The target is a thioredoxin from Cocleimonas: MNKVAELDEFTIHEVLSDLDGIALVFFSGPHCASCHHLKSLLNTEFKKFVDHFHDFAAFEIKADKAAALVNEFGVFHLPSMYLYNDGEFHCELHAEAITRKLIEAIELALTKPAEEEP

The starting design is an 88-residue minibinder: NRVNAFFDEAAGLFLVAVGDEETGEMEIAIPAEGLSEDEARARVEAFLPDEDDDDDEDLIRDVERETRRGHEVYVVTLSLAEVLRRLQ

Predicted starting complex, target first:
Amino acid sequence: MNKVAELDEFTIHEVLSDLDGIALVFFSGPHCASCHHLKSLLNTEFKKFVDHFHDFAAFEIKADKAAALVNEFGVFHLPSMYLYNDGEFHCELHAEAITRKLIEAIELALTKPAEEEP
Amino acid sequence: NRVNAFFDEAAGLFLVAVGDEETGEMEIAIPAEGLSEDEARARVEAFLPDEDDDDDEDLIRDVERETRRGHEVYVVTLSLAEVLRRLQ
Repeated sequence: MNKVAELDEFTIHEVLSDLDGIALVFFSGPHCASCHHLKSLLNTEFKKFVDHFHDFAAFEIKADKAAALVNEFGVFHLPSMYLYNDGEFHCELHAEAITRKLIEAIELALTKPAEEEP
Repeated sequence: NRVNAFFDEAAGLFLVAVGDEETGEMEIAIPAEGLSEDEARARVEAFLPDEDDDDDEDLIRDVERETRRGHEVYVVTLSLAEVLRRLQ
């Protein structure tokens, strides 16, 4: 079952502002193998994220369909990952697409103040 | 706006190019660590090989070095028309 919901420029603010807990949002492209790997990891290992964070959601923004968001976020590489906490932008997330490394990166990011929204 | 992605084998990253039809330009940022401007230009040319025999306009209009979110990058400005021509 696909656990990664799609967002676009029309849905992103409403969807994210209504969420409690952790949301991981990433930009993807159609020929981006590392994007496909990240999405697959999030789907197959979703339970581990929920077990750790309790309230966890994952979202994909397709860069080739959502150019307005690409511009707004200043996206220059794929995948690009962003963390939201309780409906608020927290940071750009930099981590290898390995479950333990992603969890550790999210934990570390949450110990720091939120970055300026793009 | 128009978005394309190009795989940079040396960096192991998919790089995003954003085009603007009003200016006729497309912009791509390339990680600059360990890379000269000439090497960055060569990488961009390699993403978009020119198979046309005609003497055509330059693909690259400008290269500037910037810092984005703690990373040094070359911001390469491309002719949008030339990008689209080479993608055919």

The site centres on the target loop from Gly74 to Leu78. The binder's second strand runs along it, with Phe14 and Val16 making backbone hydrogen bonds to target Leu78 and Phe76, respectively. Binder Ala29 and Val73 also rest against Phe76. Around this centre, the binder reaches target His31, Cys32, Ala63, Ala67 and Glu92.

All structures and binding changes here are computed predictions, and none is measured. Each mutant is made from, and compared with, the best design so far, called the parent sequence.

## Mutant 1: R2F/F14V

Binder Arg2, on the first strand, has no stable target contact, while Phe14 lies against target His31 and Cys32. The R2F/F14V variant is predicted to bind the target better and becomes the parent sequence.

Val14 keeps the backbone bond and now packs against target Cys32 and Leu78. Phe2 only grazes target Ala67, and binder Val3 gains contact with target Asp64. A compact, strand-favoring valine may fit beside Leu78 better than a ring does, though the two substitutions are not tested separately.

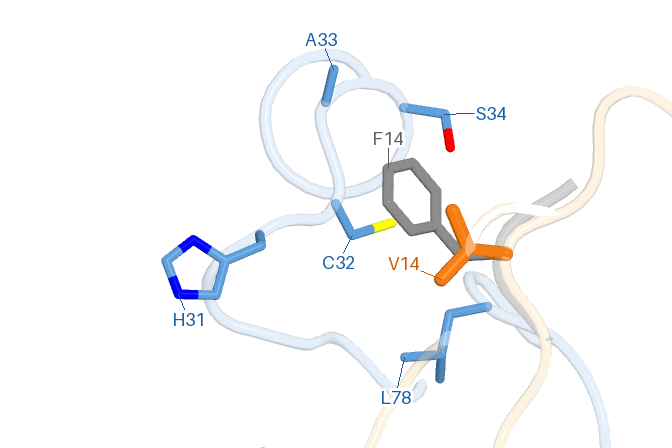
F14V, with the old side chain in gray, the new one in orange, and target His31, Cys32, Ala33, Ser34 and Leu78 in blue. Here and below, any dashes link polar atoms that lie close in one sampled model; the description keeps to bonds found in a majority of the models.

## Mutant 2: N1L/R69V

Binder Asn1 hydrogen-bonds to target Asn71, and the loop residue Arg69 leans on target Tyr82 and forms a salt bridge with Glu92. The N1L/R69V variant probably binds far less strongly, according to the model, and is dropped.

No reliable bound structure emerges. Neither hydrophobic replacement can make the polar interaction of the residue it replaces, and either loss could matter.

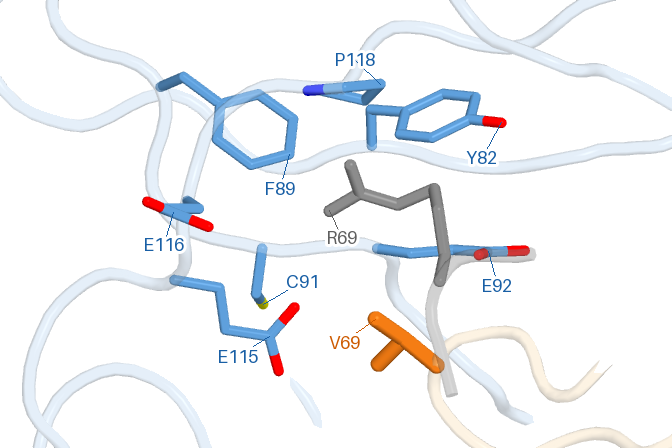
R69V, with target residues including Tyr82, Phe89, Glu92 and Glu115.

## Mutant 3: V16Q/V73L

Binder Val16 contacts the target from Val75 to Leu78, and Val73, on the fifth strand, meets target Phe76. The computed effect of V16Q/V73L on binding is strongly detrimental, so the parent sequence stays.

The model cannot place this mutant with confidence. Glutamine may bury an unpartnered amide in a hydrophobic patch, or leucine may crowd Phe76.

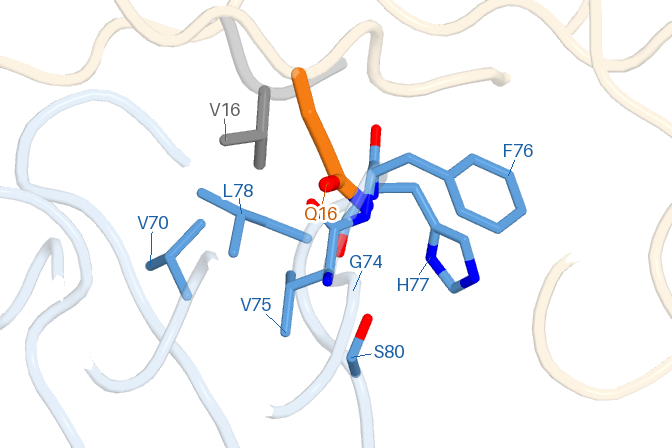
V16Q, laid onto the parent's pose, with target residues including Val75, Phe76, His77 and Leu78.

## Mutant 4: N1T/V73A

Here the binder residues replaced are Asn1, bonded to target Asn71, and Val73, resting on target Phe76. In the prediction, N1T/V73A appears to impair binding, and it is not kept.

Thr1 only brushes target Ala67, Ala73 has no lasting contact, and binder Val3 loses target Asp64. Alanine is probably too short to reach Phe76, although the lost hydrogen bond may also contribute.

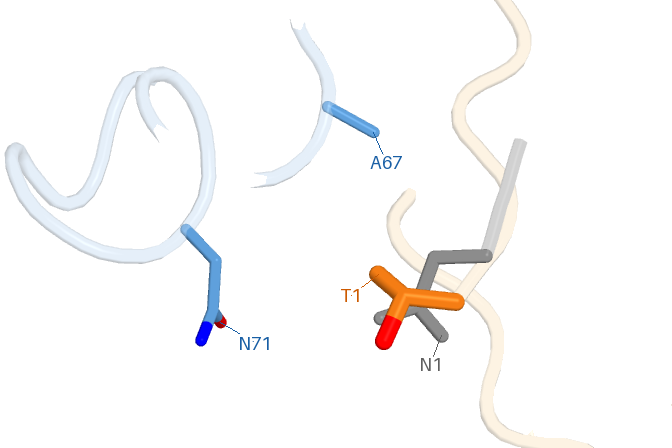
N1T, with target Ala67 and Asn71.

## Mutant 5: L15D

Binder Leu15 sits between the second-strand residues that bond to the target backbone, making only light contact with target Phe76 and His77. The L15D mutant is expected to bind much less avidly than the parent sequence and is discarded.

Its bound position is too uncertain for contacts to be read. Aspartate is a poor strand former and is costly to remove from water, so it may unsettle the segment that pairs with the target.

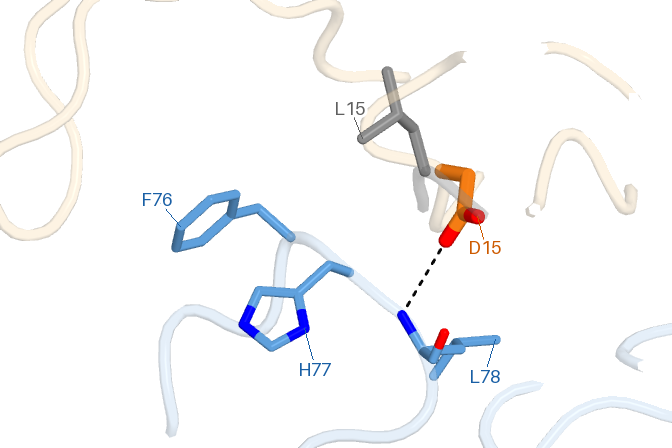
L15D, with target Phe76, His77 and Leu78.

## Mutant 6: V14T/V16L

Binder Val14 touches target Cys32 and Leu78, and Val16 lies along target Val75 to Leu78. The V14T/V16L variant is predicted to bind better, and both substitutions are carried forward.

The backbone bonds persist, and Thr14 keeps the partners of the similarly shaped valine. Leu16 reaches target Ala63 and gives up His77, while binder Val3 loses target Ala67. The longer leucine plausibly fills the hydrophobic patch more fully, but threonine's share in the gain is unknown.

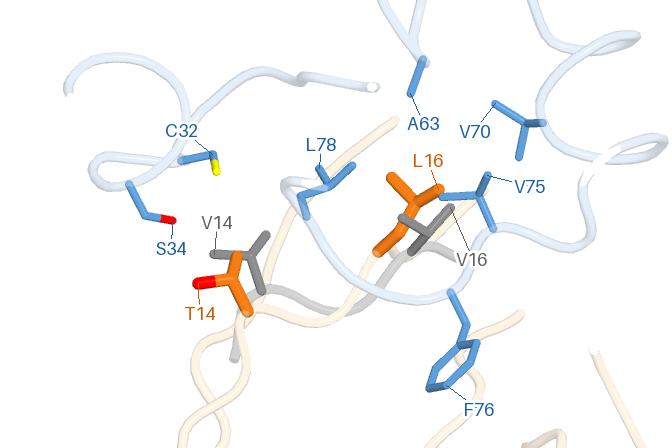
V14T/V16L, with target residues including Cys32, Ala63, Val75, Phe76 and Leu78.

## Mutant 7: V3I

Binder Val3, on the first strand, now nestles against target Pro30, Ala63 and Asp64. As modelled, the V3I variant probably binds much less strongly, so valine stays.

Ile3 retains Ala63 and Asp64 but loses Pro30. That small change hardly explains so large a drop, though there may be little room for an extra carbon.

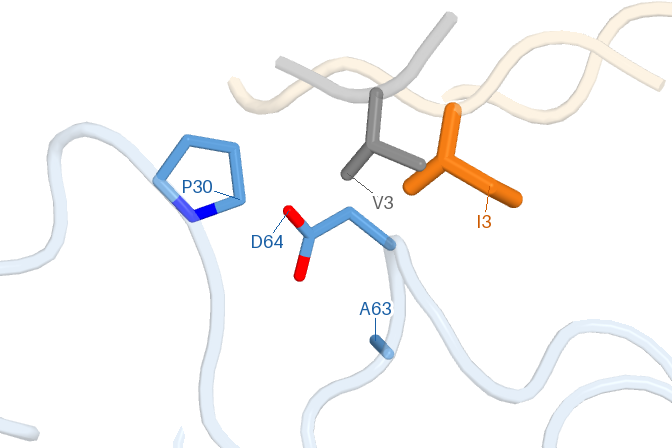
V3I, with target Pro30, Ala63 and Asp64.

## Mutant 8: A29L

Binder Ala29, on the third strand, lies against target Phe76. The predicted effect of A29L on binding is highly detrimental, and the substitution is rejected.

Leu29 still touches Phe76, so the contacts alone give no explanation. A larger side chain may keep the binder's sheet from settling closely around the ring.

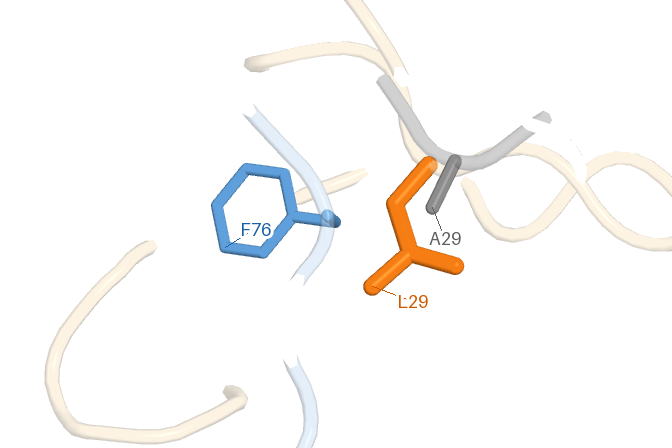
A29L, with target Phe76.

## Mutant 9: R68Y

Binder Arg68, on the fourth strand, skims target Gly74, Val75 and Phe76. R68Y appears to impair modelled binding severely, and arginine is retained.

There is no dependable pose to inspect. A rigid aromatic ring may fit poorly next to a loop that flexible arginine can bend around.

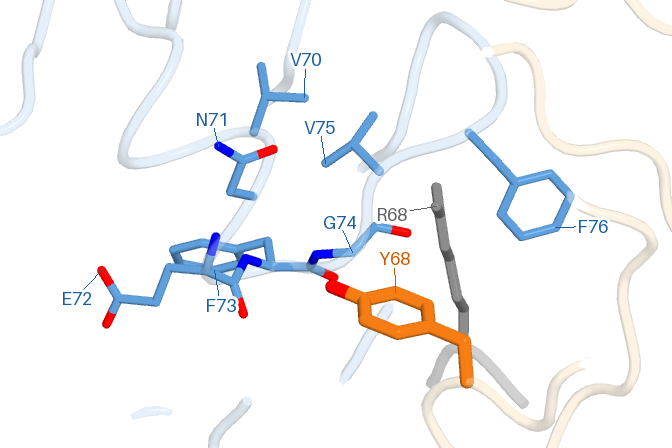
R68Y, laid onto the parent's pose, with the target stretch from Val70 to Phe76.

## Mutant 10: A29P

This substitution again replaces binder Ala29, whose target partner is Phe76. The A29P mutant is expected to bind less avidly than the parent sequence and is set aside.

Pro29 maintains the Phe76 contact, but binder Arg69 loses a hydrogen bond it makes to target Tyr82 in the parent. Proline lacks a backbone NH and may distort the strand, shifting nearby parts of the interface.

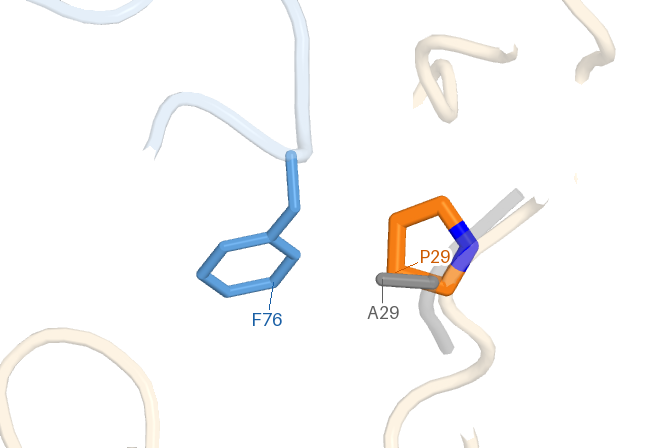
A29P, with target Phe76.

## Mutant 11: A5L/R69Y

Binder Ala5, on the first strand, lightly touches target Pro30, His31 and Leu78. Binder Arg69 hydrogen-bonds to target His77 and Tyr82 and pairs with Glu92. The A5L/R69Y variant is predicted to bind worse and is not adopted.

Leu5 packs against target Pro30 and Leu78. Tyr69 bonds to the backbone of target Phe73 and contacts Tyr82, Phe89, Glu92 and Pro118. The salt bridge is gone, however, and binder Val3 and Thr14 lose target Asp64 and Cys32, respectively. The new contacts apparently fail to repay these losses, and either substitution could be responsible.

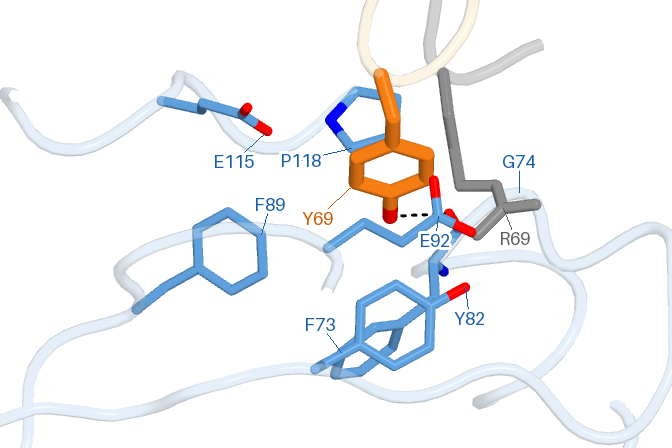
R69Y, with target residues including Phe73, Tyr82, Phe89, Glu92 and Pro118.

## Mutant 12: A5V/P31E

Binder Ala5 grazes target Pro30, His31 and Leu78, while binder Pro31, on the third strand, rests on target Phe76. The computed effect of A5V/P31E is detrimental, leaving the parent sequence unchanged.

Val5 meets Leu78, and binder Val3 gains target Ala67 and Val70. Glu31 scarcely reaches Phe76, however, and binder Leu16 loses its backbone bond to that residue. Either a charge beside the ring or extra bulk at position 5 may loosen the strand pairing.

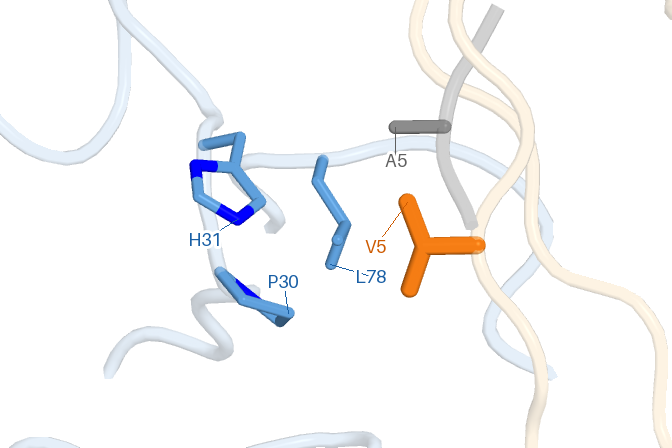
A5V, with target Pro30, His31 and Leu78.

## Mutant 13: N1G

In the current parent sequence, the binder's terminal Asn1 only brushes target Ala67. N1G appears to weaken predicted binding, so asparagine stays.

Gly1 has no persistent contact, and binder Arg69 loses its hydrogen bond to target Tyr82. Glycine may make the terminus more mobile, but the local contacts do not clearly account for the result.

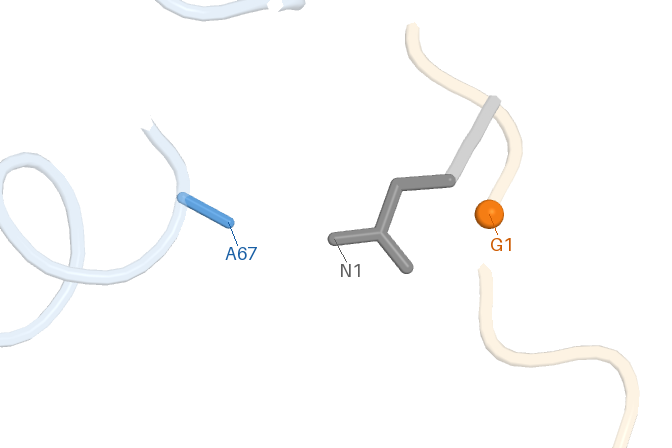
N1G, with target Ala67.

## Mutant 14: L15Y/A29K

Binder Leu15 makes glancing contact with target Phe76 and His77, and binder Ala29 sits against Phe76. By prediction, the L15Y/A29K mutant should bind less avidly than the parent sequence, and it is dropped.

Both new residues keep the old partners. Binder Thr14 loses target Cys32, and binder Arg69 trades its bond to target Tyr82 for one to the Glu116 backbone. Crowding by lysine would fit the preference for alanine seen at position 29, but tyrosine may contribute too.

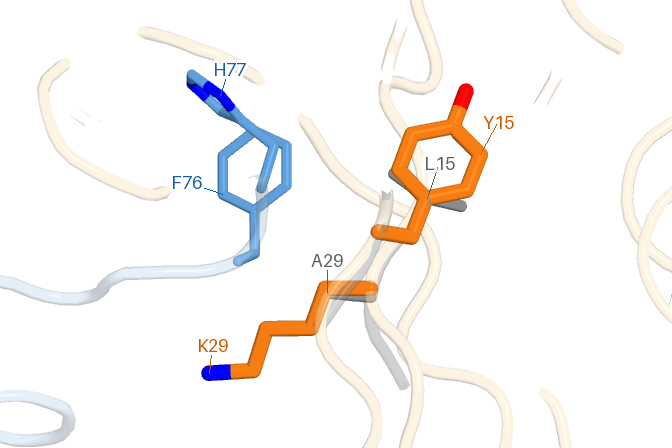
L15Y/A29K, with target Phe76 and His77.

## Mutant 15: L13H/V73E

Binder Leu13, on the second strand, just reaches target His77, and binder Val73 contacts target Phe76. The L13H/V73E variant is predicted to bind far worse and is discarded.

The model finds no convincing bound arrangement. Both substitutions make hydrophobic positions polar, and a carboxylate against Phe76 is one plausible source of the loss.

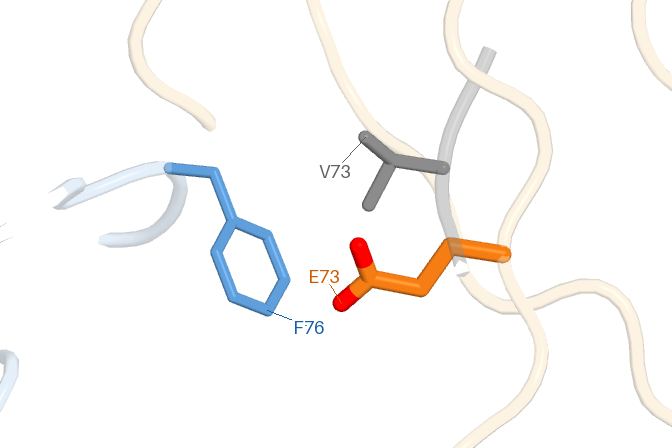
V73E, with target Phe76.

## Mutant 16: G70R

Binder Gly70 follows Arg69 in the loop between the fourth and fifth strands and has no stable target contact. The predicted effect of G70R on binding is favorable, and it joins the parent sequence.

Arg70 lies against target Glu115 and forms a salt bridge with it. Binder Arg69 gives up its bond to target Tyr82 but gains packing with Phe89, a salt bridge with Glu115 and a bond to the Glu116 backbone. The added positive charge probably helps engage the target's acidic C-terminal tail.

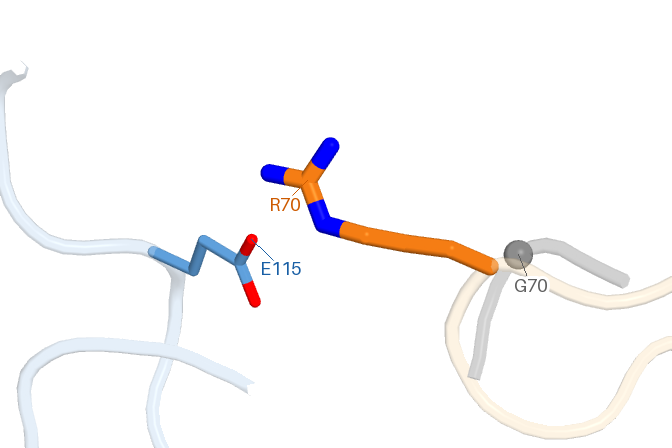
G70R, with target Glu115.

## Mutant 17: A5P/H71N

Binder Ala5 now rests on target His31. Binder His71, on the fifth strand, contacts target Phe76 and hydrogen-bonds to Glu92. In the model, A5P/H71N appears to impair binding greatly, and it is rejected.

Pro5 only skims target Pro30 and His31, and Asn71 keeps Phe76 but loses Glu92. Binder Arg68 and Arg70 no longer pack against target Gly74 and Glu115, respectively. Asparagine may be too short to span both partners, while proline may disturb the first strand.

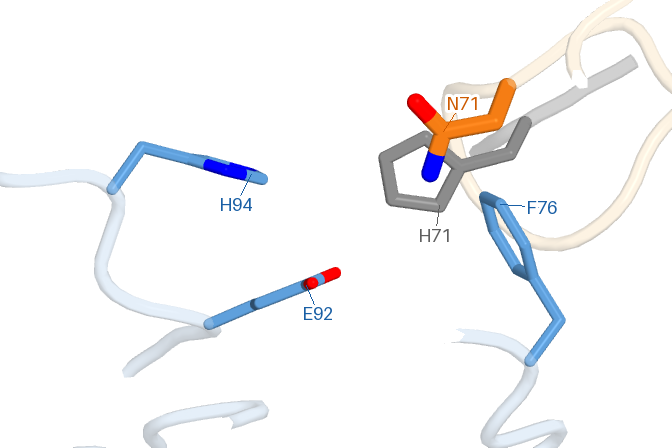
H71N, with target Phe76, Glu92 and His94.

## Mutant 18: L13Q

Binder Leu13 packs against target His77 in this parent. The L13Q mutant is expected to bind much less avidly than the parent sequence, so leucine is kept.

Gln13 also contacts His77, leaving the drop unexplained by contacts. A need for a hydrophobic side chain here would fit both this mutant and the one containing L13H.

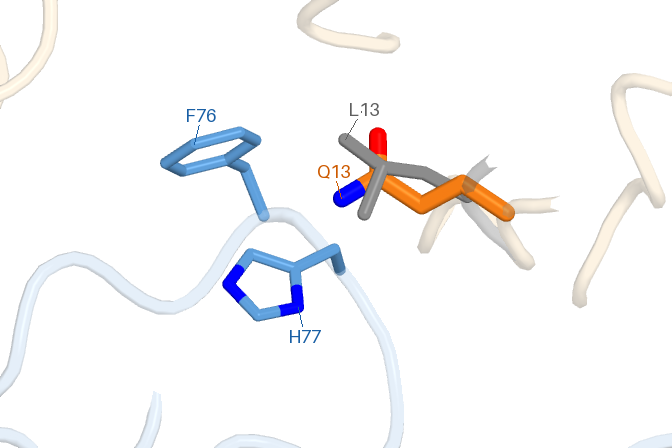
L13Q, with target Phe76 and His77.

## Mutant 19: V3K

Binder Val3 sits against target Pro30 and Asp64. By the model's estimate, the V3K variant probably binds far less strongly, and it is not kept.

Lys3 makes no lasting contact, despite the nearby acidic Asp64. Binder Leu16 gains target Val70 but loses Ala63 and Leu78, and binder Arg68 loses target Gly74. Together with V3I, this suggests that side chains larger than valine fit poorly here.

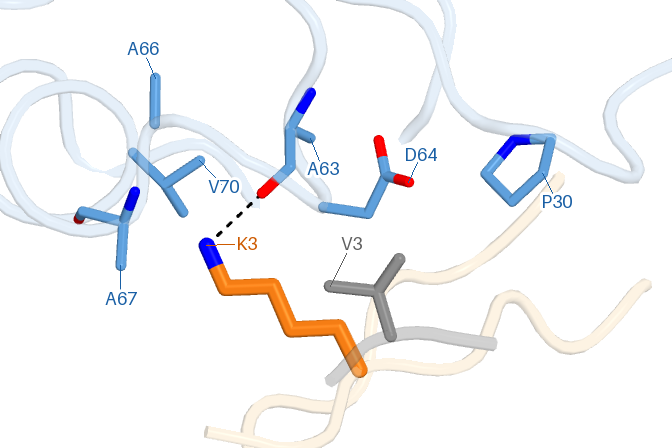
V3K, with target residues including Pro30, Ala63, Asp64 and Val70.

## The resulting design

The best design overall is mutant 16: NFVNAFFDEAAGLTLLAVGDEETGEMEIAIPAEGLSEDEARARVEAFLPDEDDDDDEDLIRDVERETRRRHEVYVVTLSLAEVLRRLQ

It carries R2F/F14T/V16L/G70R relative to the starting design and is predicted to bind far better, with a confidently modelled interface.

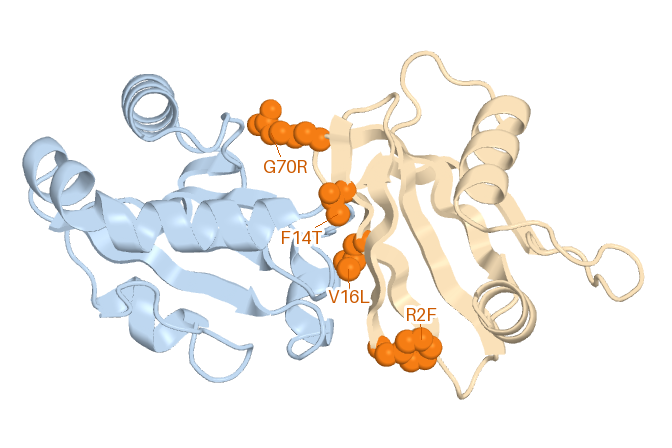
The whole final complex, with the target in pale blue, the binder in pale orange and the side chains that differ from the start as orange spheres.

## What this target wants

The predictions favor a binder strand that pairs with the backbone of target Phe76 and Leu78. Along it, they favor leucine at position 13, a compact branched residue such as threonine at 14, and an aliphatic residue such as leucine at 16. Target Phe76 is the hub, surrounded by binder Leu16, Ala29, Pro31, His71 and Val73. Small hydrophobic side chains are preferred at binder positions 3 and 29, where valine and alanine outperform every replacement tried.

Beside this hydrophobic centre, the predictions favor positive charge and hydrogen-bond donors. Binder Arg69 pairs with target Glu92 and Glu115, binder Arg70 also pairs with Glu115, and binder His71 bonds to Glu92. G70R is the only gain traced to a single substitution, and the preferences at binder positions 2, 5, 14, 16, 31, 69, 71 and 73 rest on paired changes.

The predictions argue against extra bulk at binder positions 3 and 29, new charged or polar groups facing target Phe76, new prolines in the strands, and removal of the loop's salt bridges. Lightly contacting positions also need care, since L15D, R68Y and N1G each lower predicted binding on their own.